The target is a DUF4468 domain-containing protein from Bacteroidales: MKKYLLCAMMCVMTITSLVAQPRTSERKMWKTAKKQTREYVADGWKTDGLKPMSEYIFDTYLKLQDQNNQEIVGTVQGATSAKTLNQAKQWAYTSAIVEYGKQARMMLRGRLTEEFGAGLADSPSMDNFYEAYEALVVKEINGQIKKIFGIYRTKDDGTIDYRAYCLVNEETAAESRIRAYERLKEEYDFIRDNAEVVADFVRKGFEIDSF

The starting design is a 74-residue minibinder: MSEREIFRIAFRAAWKYLREHPRRHLSGRTFSALFGPGMARVLASVRELAARGDTSLEDFKRAARETLEEVVAE

The two are predicted to dock like this:
């Protein structure tokens, strides 16, 4: 009796796992990719690449199922518009690197504000630390941000808007953030006095803790 | 409820929102809006709910999430 119960439970668990995971996820990802493609095309965007836009977006969703992967978007648009596609591409990629540094700074500031309160974490003296940290993260992360695809549109004046959709791996990126932090930790009194707590927050980066 | 606890709820809700919507927020404008003026609106919503009393942690999380969705829709 106990033997048959175990067998039945194993079969149910196996069937439930197969039904719940890959097929449902893929259908939803395709629907979303096609919807986003229609929205981008309606706004005048074209794909910079050999595959259809919906396939690039779908591939991105597949990669983002790994929680270590984070998407970063670099944008060239408006007043900074480029005159050639190659220029737009290069500037958009640089913008993605800069954007990562900004997001890393904002996350560290948020974690420090949560732990120590705004009076300590957001003081004018801490602004210098956050600016230096951001700049060093940009230097350290360079070469680790991998472009997946781009979209572009040519405006009436002949200039080009571009979006570079990139991925960064959190495990490798955490090492880069730590290297940036290690160059700074002795230069700021509050940081030096709390160096281990701050290092833990730098290492945690974009991980979500349970509430 | 302390201001630190109110900030924790708002900050973690915004961050969780970004992780759950990996494609919607990918311009730097969306990220900055959520962690700038959007954060101020979320903090206000959580403070208002905290002032009522007799509310659960899940009520705070729901209020924060609803406010974030409003911010993103704008």
């Amino acid at each position: 009796m106990k033997k048959y119960l175990l067998c039945a439970m194993m079969c149910v668990m196996t069937i439930t796992s197969l039904v719940a995971q890959p097929r449902t996820s893929e259908r939803k990802m395709w629907k979303t990719a096609k919807k986003q493609t229609r929205e981008y095309v309606a706004d005048g965007w074209k794909t910079d690449g050999l595959k259809p836009m919906s396939e690039y977006i779908f591939d991105t969703y597949l990669k983002l199922q790994d929680q270590n992967n984070q998407e970063i978007v670099g944008t060239v648009q408006g007043a900074t518009s480029a005159k050639t596609l190659n220029q737009a591409k290069q500037w958009a990629y640089t913008s993605a690197i800069v954007e990562y540094g900004k997001q890393a700074r904002m996350m560290l500031r948020g974690r420090l504000t949560e732990e120590f309160g705004a009076g300590l974490a957001d003081s004018p003296s801490m602004d210098n630390f956050y600016e230096a940290y951001e700049a060093l993260v940009v230097k350290e992360i360079n070469g680790q941000i991998k472009k997946i695809f781009g979209i572009y549109r040519t405006k009436d004046d002949g200039t080009i808007d571009y979006r570079a959709y990139c991925l960064v791996n959190e495990e490798t990126a955490a090492e880069s953030r730590i290297r940036a932090y290690e160059r700074l930790k002795e230069e700021y009194d509050f940081i030096r006095d709390n160096a281990e707590v701050v290092a833990d927050f730098v290492r945690k980066g974009f991980e979500i803790d349970s509430f | 409820m302390s201001e630190r606890e109110i900030f924790r709820i708002a900050f973690r809700a915004a961050w969780k929102y970004l992780r759950e919507h990996p494609r919607r927020h990918l311009s730097g404008r969306t990220f900055s809006a959520l962690f700038g003026p959007g954060m101020a609106r979320v903090l206000a919503s959580v403070r208002e709910l905290a002032a009522r009393g007799d509310t659960s942690l899940e009520d705070f999380k729901r209020a924060a999430r609803e406010t974030l969705e409003e911010v993103v829709a704008e």

The site centres on a target helix bearing Met106, Met107, Gly110 and Glu114, beside a tail that includes Ile208 and Phe211. The binder's first helix lies against both, its second meets the methionines, and its third reaches the tail.

All structures and binding outcomes here are computational estimates, and none has been measured. Each mutant makes two edits to the baseline, the best binder so far, and is compared with it.

Q: What happens with R4V and L26S? In the first helix, Arg4 rests against target Glu114 and hydrogen-bonds to the Glu115 backbone. Loop residue Leu26 grazes target Glu71 and Val73.

A: The pair is predicted to be strongly deleterious, so the baseline stays. No reliable binding arrangement emerges. Valine cannot make arginine's side-chain hydrogen bond and suits helices poorly, which may contribute.

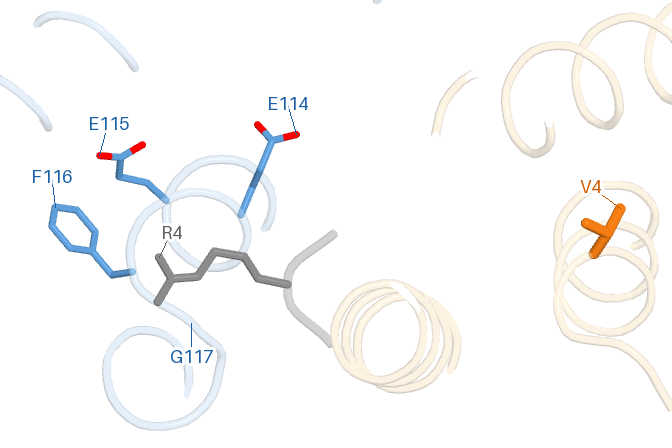
R4V near target Glu114 and Glu115, with the old side chain gray, the new one orange and target residues blue. Here and below, any dashes link polar atoms that lie close in one sampled model; the text goes by what most predictions agree on, which may be fewer bonds.

Q: How do K16R and T30S fare? Lys16, in the first helix, brushes target Ile208, while loop residue Thr30 has no lasting contact.

A: They are predicted to strengthen binding greatly, and both enter the baseline. The binder shifts: Arg16 packs against target Ile208 and hydrogen-bonds to its backbone, and Ser30 just reaches target Glu99. Binder Phe11 and Arg12 also gain contact with Ile208, though Trp15 and Phe31 lose some packing. Closer enclosure of that hydrophobic side chain may explain the gain, but neither edit can be credited alone.

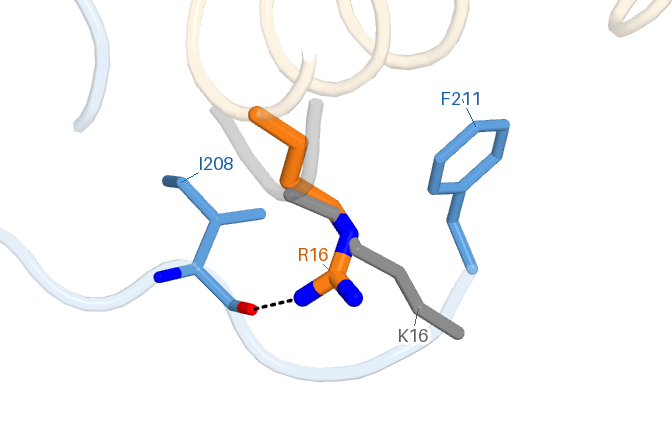
K16R beside target Ile208 and Phe211.

Q: What follows from R19L and R23K? First-helix Arg19 lies against target Phe206, and loop residue Arg23 has no steady partner.

A: Predicted binding weakens sharply, and the mutant is dropped. Leu19 meets target Ile208, while Lys23 hydrogen-bonds to target Gln103 and the Glu71 backbone. Binder Phe11, however, loses target Glu114 and Ile208, suggesting that the new contacts cost more valuable central packing.

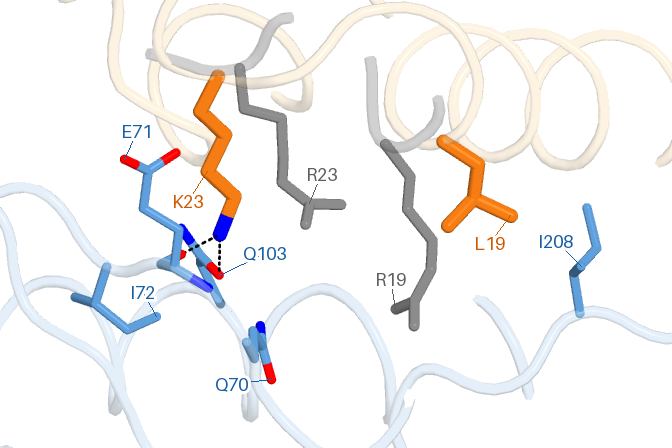
R19L and R23K with target Glu71, Gln103 and Ile208.

Q: What about F11Q with R23S? Phe11, midway along the first helix, sits among target Met107, Gly110, Glu114 and Ile208. Binder Arg23 makes no persistent contact.

A: This mutant is predicted to be highly deleterious and is discarded. Its placement is uncertain. Glycine leaves room on the target helix for a flat ring, and polar glutamine probably fills that space poorly.

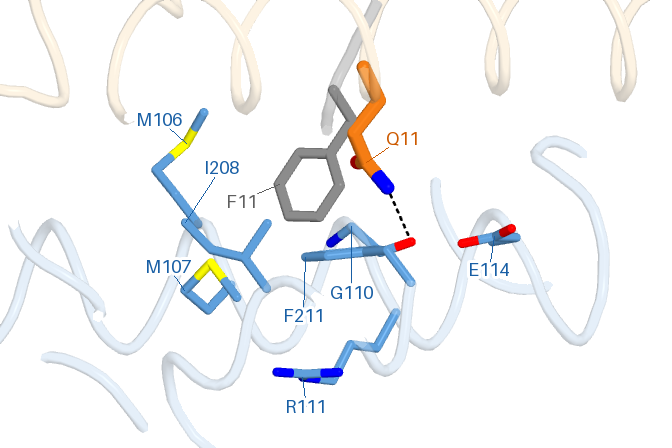
F11Q among target Met107, Gly110, Glu114 and Ile208.

Q: How does the binder respond to R24L and S32E? Loop residue Arg24 skims target Leu64 and Glu71. Ser32, in the second helix, hydrogen-bonds to target Glu99 through both backbone and side chain, and touches Lys102 and Met106.

A: A large loss of binding is predicted, so neither edit is kept. Leu24 gains backbone hydrogen bonds and nestles against target Thr60, Tyr61, Phe149 and Tyr165, but Glu32 retains only target Met106. Replacing a hydrogen-bond donor with a negative charge beside Glu99 plausibly outweighs the gains. Binder Phe11 and Arg12 also lose target Ile208.

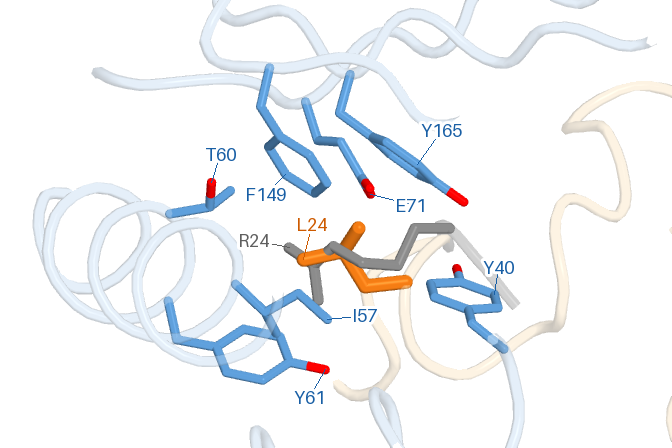
R24L with target Thr60, Tyr61, Phe149 and Tyr165.

Q: What do F7L and R12K do in the first helix? Phe7 covers target Gly110, Thr113 and Glu114. Arg12 forms a salt bridge with target Glu114, lies against Ile208 and Phe211, and hydrogen-bonds to the Asp209 backbone.

A: They are predicted to weaken binding severely, leaving the baseline unchanged. No dependable complex is found. Hydrophobicity and charge are preserved, so side-chain shape may matter at one or both positions.

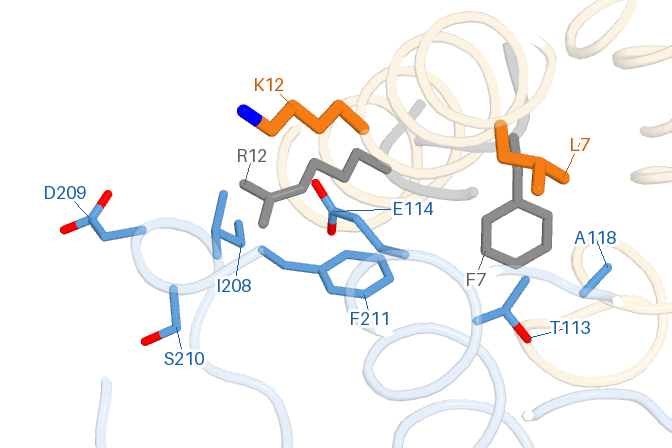
R12K and F7L near target Thr113, Glu114, Ile208 and Phe211.

Q: And if R12K comes with G28S? Arg12 links target Glu114 to the tail, while loop residue Gly28 lightly touches target Thr75, Gln77 and Arg163.

A: The combination is predicted to be strongly deleterious and is set aside. Lys12 keeps the salt bridge and target Phe211, but loses Ile208 and trades the Asp209 backbone for that of Ser210. Binder Ser28 makes only glancing contacts. Arginine's broader tip may bridge the site better, although losing a flexible glycine could also hurt.

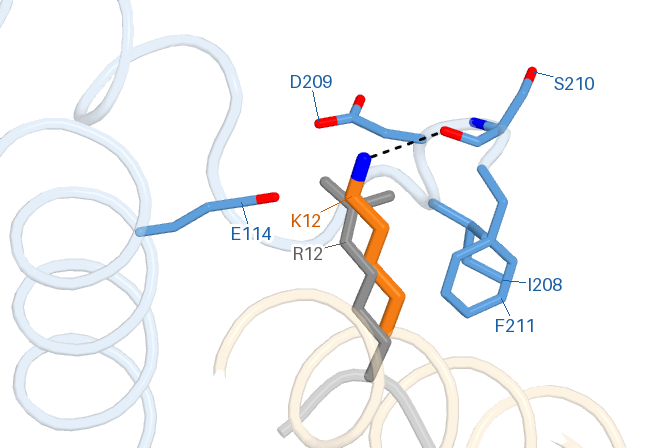
R12K with target Glu114 and Ile208 through Phe211.

Q: What is the effect of F7R and A13L? Phe7 lies over target Gly110, Thr113 and Glu114, and first-helix Ala13 scarcely reaches target Phe211.

A: Binding is predicted to be much weaker, and the baseline stands. The mutant cannot be placed with confidence. Losing the ring's flat packing surface is a plausible cause, though this pair cannot separate the edits.

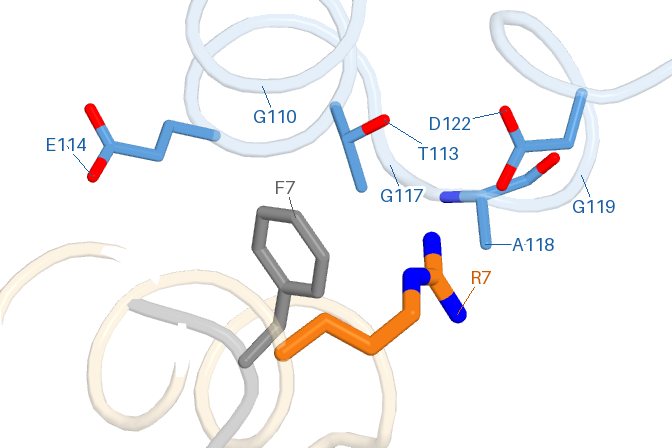
F7R near target Gly110, Thr113 and Glu114.

Q: How do R12P and F35K compare with the baseline? Arg12 spans the target's helix and tail, and second-helix Phe35 leans on target Met106.

A: They are predicted to be very deleterious and are not retained. There is no trustworthy pose to inspect, but proline probably disrupts the first helix, while lysine puts a charge at a hydrophobic contact.

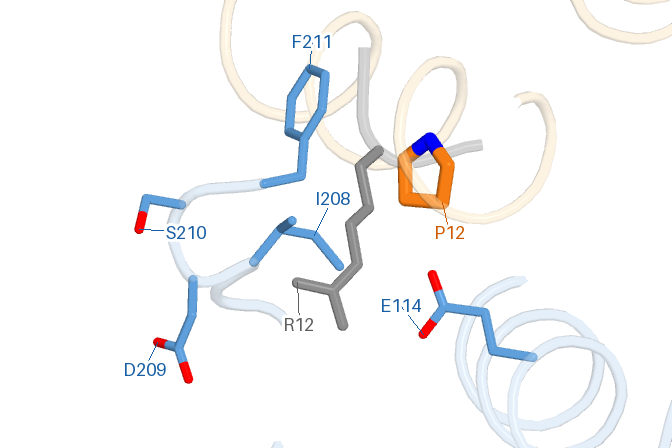
R12P with target Glu114, Ile208 and Phe211.

Q: What if A13L is paired with D59S? Ala13 grazes target Phe211, and third-helix Asp59 has no regular contact.

A: This mutant is predicted to be beneficial and becomes the baseline. Leu13 packs against target Phe211, although binder Lys61 loses that contact and Arg12 loses its bond to target Asp209. Ser59 remains unengaged. Better hydrophobic coverage of the ring is the likeliest reason, but an indirect effect of D59S is possible.

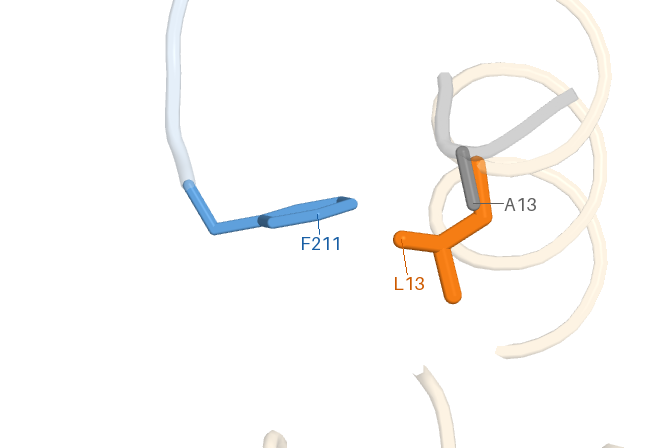
A13L beside target Phe211.

Q: What comes of R16M and L26Q? Arg16 now simply rests on target Ile208, and Leu26 brushes target Arg163.

A: The change is predicted to be roughly neutral, so the baseline is retained. Met16 still packs against target Ile208, and Gln26 makes only faint contacts, suggesting that packing matters more than charge at position 16. A salt bridge between binder Arg19 and target Glu207 disappears at little apparent cost.

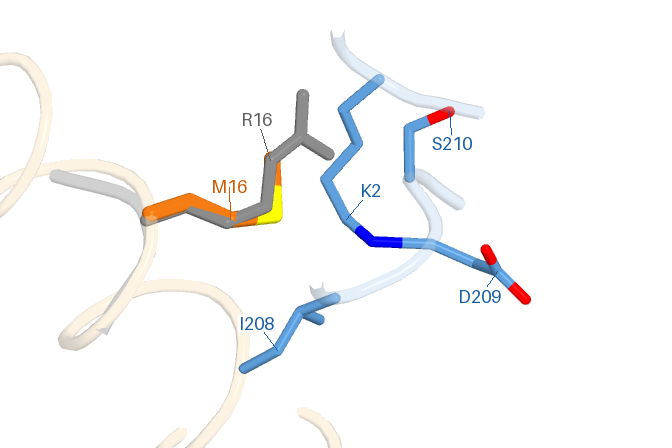
R16M near target Ile208, Asp209 and Ser210.

Q: How about R8H and S30N? First-helix Arg8 lies along target Glu114, and Ser30 hydrogen-bonds to target Glu99.

A: Together they are predicted to weaken binding greatly, and both are dropped. His8 hydrogen-bonds to target Glu114, while Asn30 touches target Glu99 without the former bond. The binder shifts, and its Phe11 loses target Ile208. Either loss could contribute.

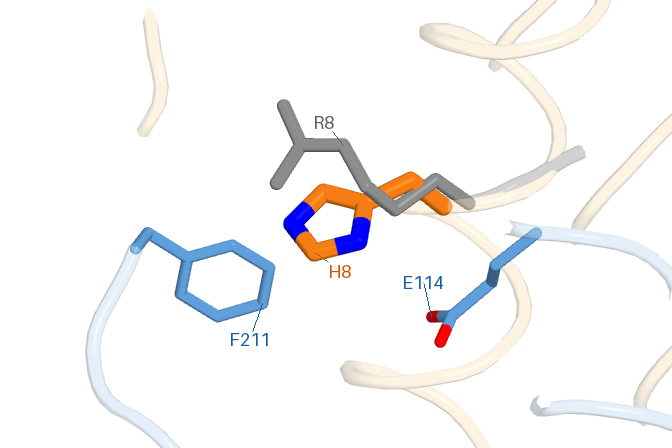
R8H with target Glu114 and Phe211.

Q: What results from R24V and F31Y? Arg24 skims target Glu71. Second-helix Phe31 packs against target Gln103 and donates a backbone hydrogen bond to Glu99.

A: The pair is predicted to be deleterious and is not adopted. Tyr31 keeps both interactions, and Val24 has no stable contact. These small differences do not explain the decline.

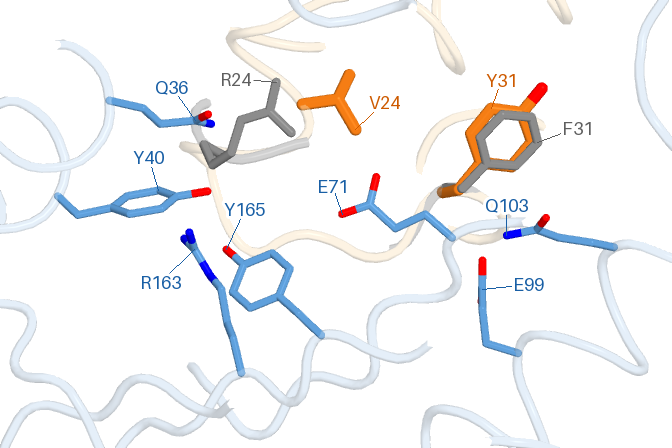
F31Y and R24V with target Glu71, Glu99 and Gln103.

Q: Where do F7T and R12Y lead? Phe7 covers target Gly110, Thr113 and Glu114, while Arg12 pairs with target Glu114 and touches Ile208 and Phe211.

A: Predicted binding falls steeply, so the baseline holds. In a shifted pose, Thr7 loses steady contact, and Tyr12 leaves the tail for target Met107, Gly110, Arg111 and Glu114. Binder Arg4 also loses its contacts. Tyrosine's new packing apparently cannot replace the original arrangement.

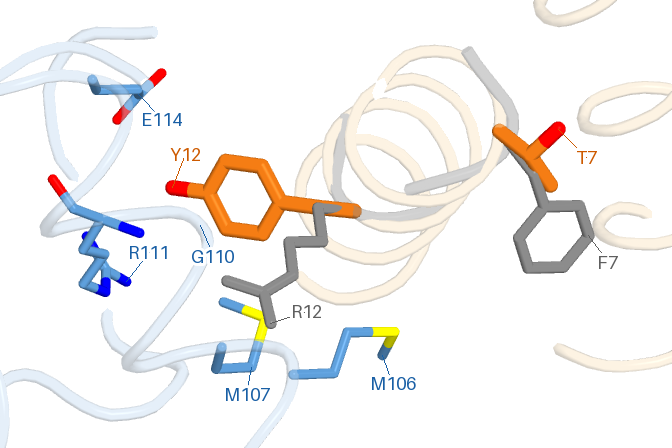
R12Y and F7T near target Met107, Gly110, Arg111 and Glu114.

Q: What do L13I and F31L change? Leu13 sits against target Phe211, and Phe31 engages target Glu99 and Gln103.

A: They are predicted to be strongly deleterious, and neither is carried forward. The binder moves, Ile13 loses target Phe211, and Leu31 keeps target Gln103 but loses the bond to Glu99. Isoleucine's branching near the backbone and the missing ring at 31 may each spoil the fit.

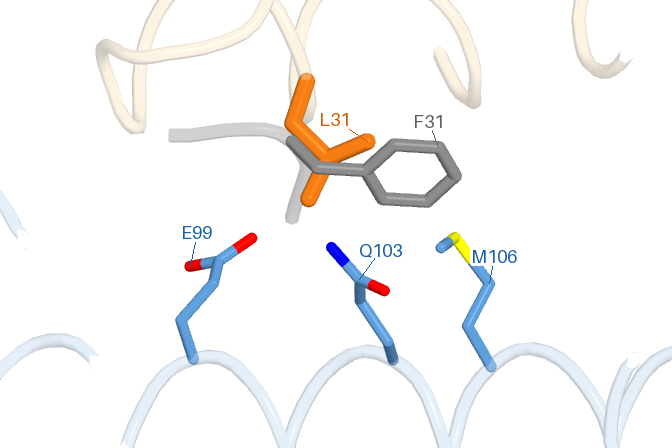
F31L with target Glu99, Gln103 and Met106.

Q: How do R4L and H25N perform? Arg4 contacts target Glu114 and the Glu115 backbone, whereas loop residue His25 has no consistent partner.

A: Much weaker binding is predicted, and the baseline remains. Leu4 keeps the packing against target Glu114 but loses the hydrogen bond, and binder Arg19 loses its salt bridge. That bridge also vanishes in the neutral mutant, so the Arg4 bond is the stronger suspect, consistent with R4V.

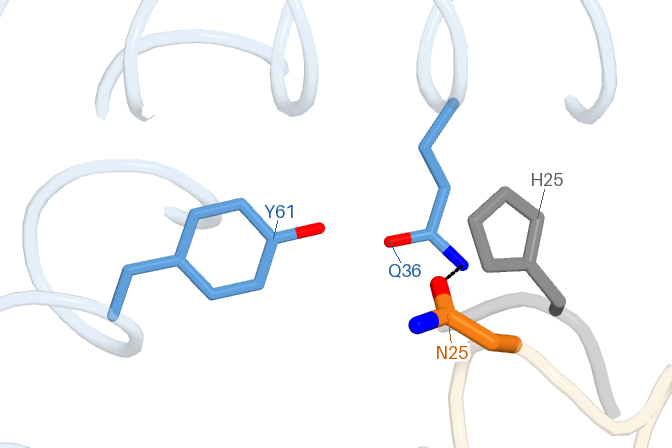
H25N near target Gln36 and Tyr61.

The best design carries A13L, K16R, T30S and D59S, and is predicted to bind far better than the start, with a confidently modelled interface: MSEREIFRIAFRLAWRYLREHPRRHLSGRSFSALFGPGMARVLASVRELAARGDTSLESFKRAARETLEEVVAE

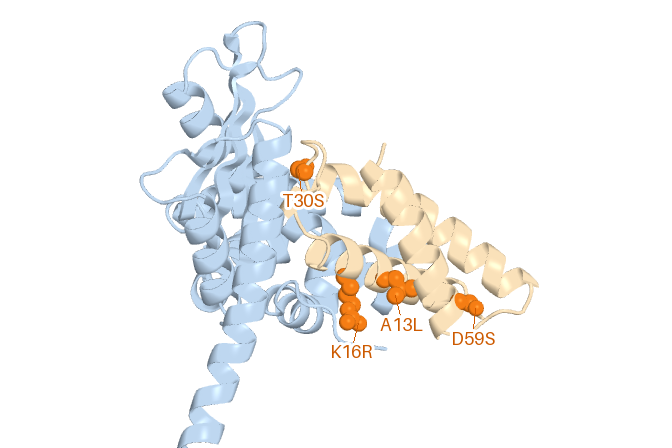
The final complex, with the target pale blue, the binder pale orange and side chains that differ from the start as orange spheres.

The predictions favor a binder helix that joins the target's helix to its hydrophobic tail, although paired edits make each residue's role an inference. Binder Phe7 and Phe11 supply flat rings around target Gly110, Arg4 reaches the target backbone at Glu115, and Arg12 links target Glu114 to Ile208 and Phe211. Leucine suits position 13 against target Phe211, while either arginine or methionine serves at 16 against target Ile208. Around the start of the second helix, the preferred arrangement has small serines at 30 and 32 hydrogen-bonding to target Glu99, with Phe31 between them.

The predictions disfavor removing those rings, replacing Arg4 or Arg12, putting proline in the first helix, or placing an acid beside target Glu99. Even similar side chains can fit differently, and extra loop contacts do not appear to repay lost packing at the centre.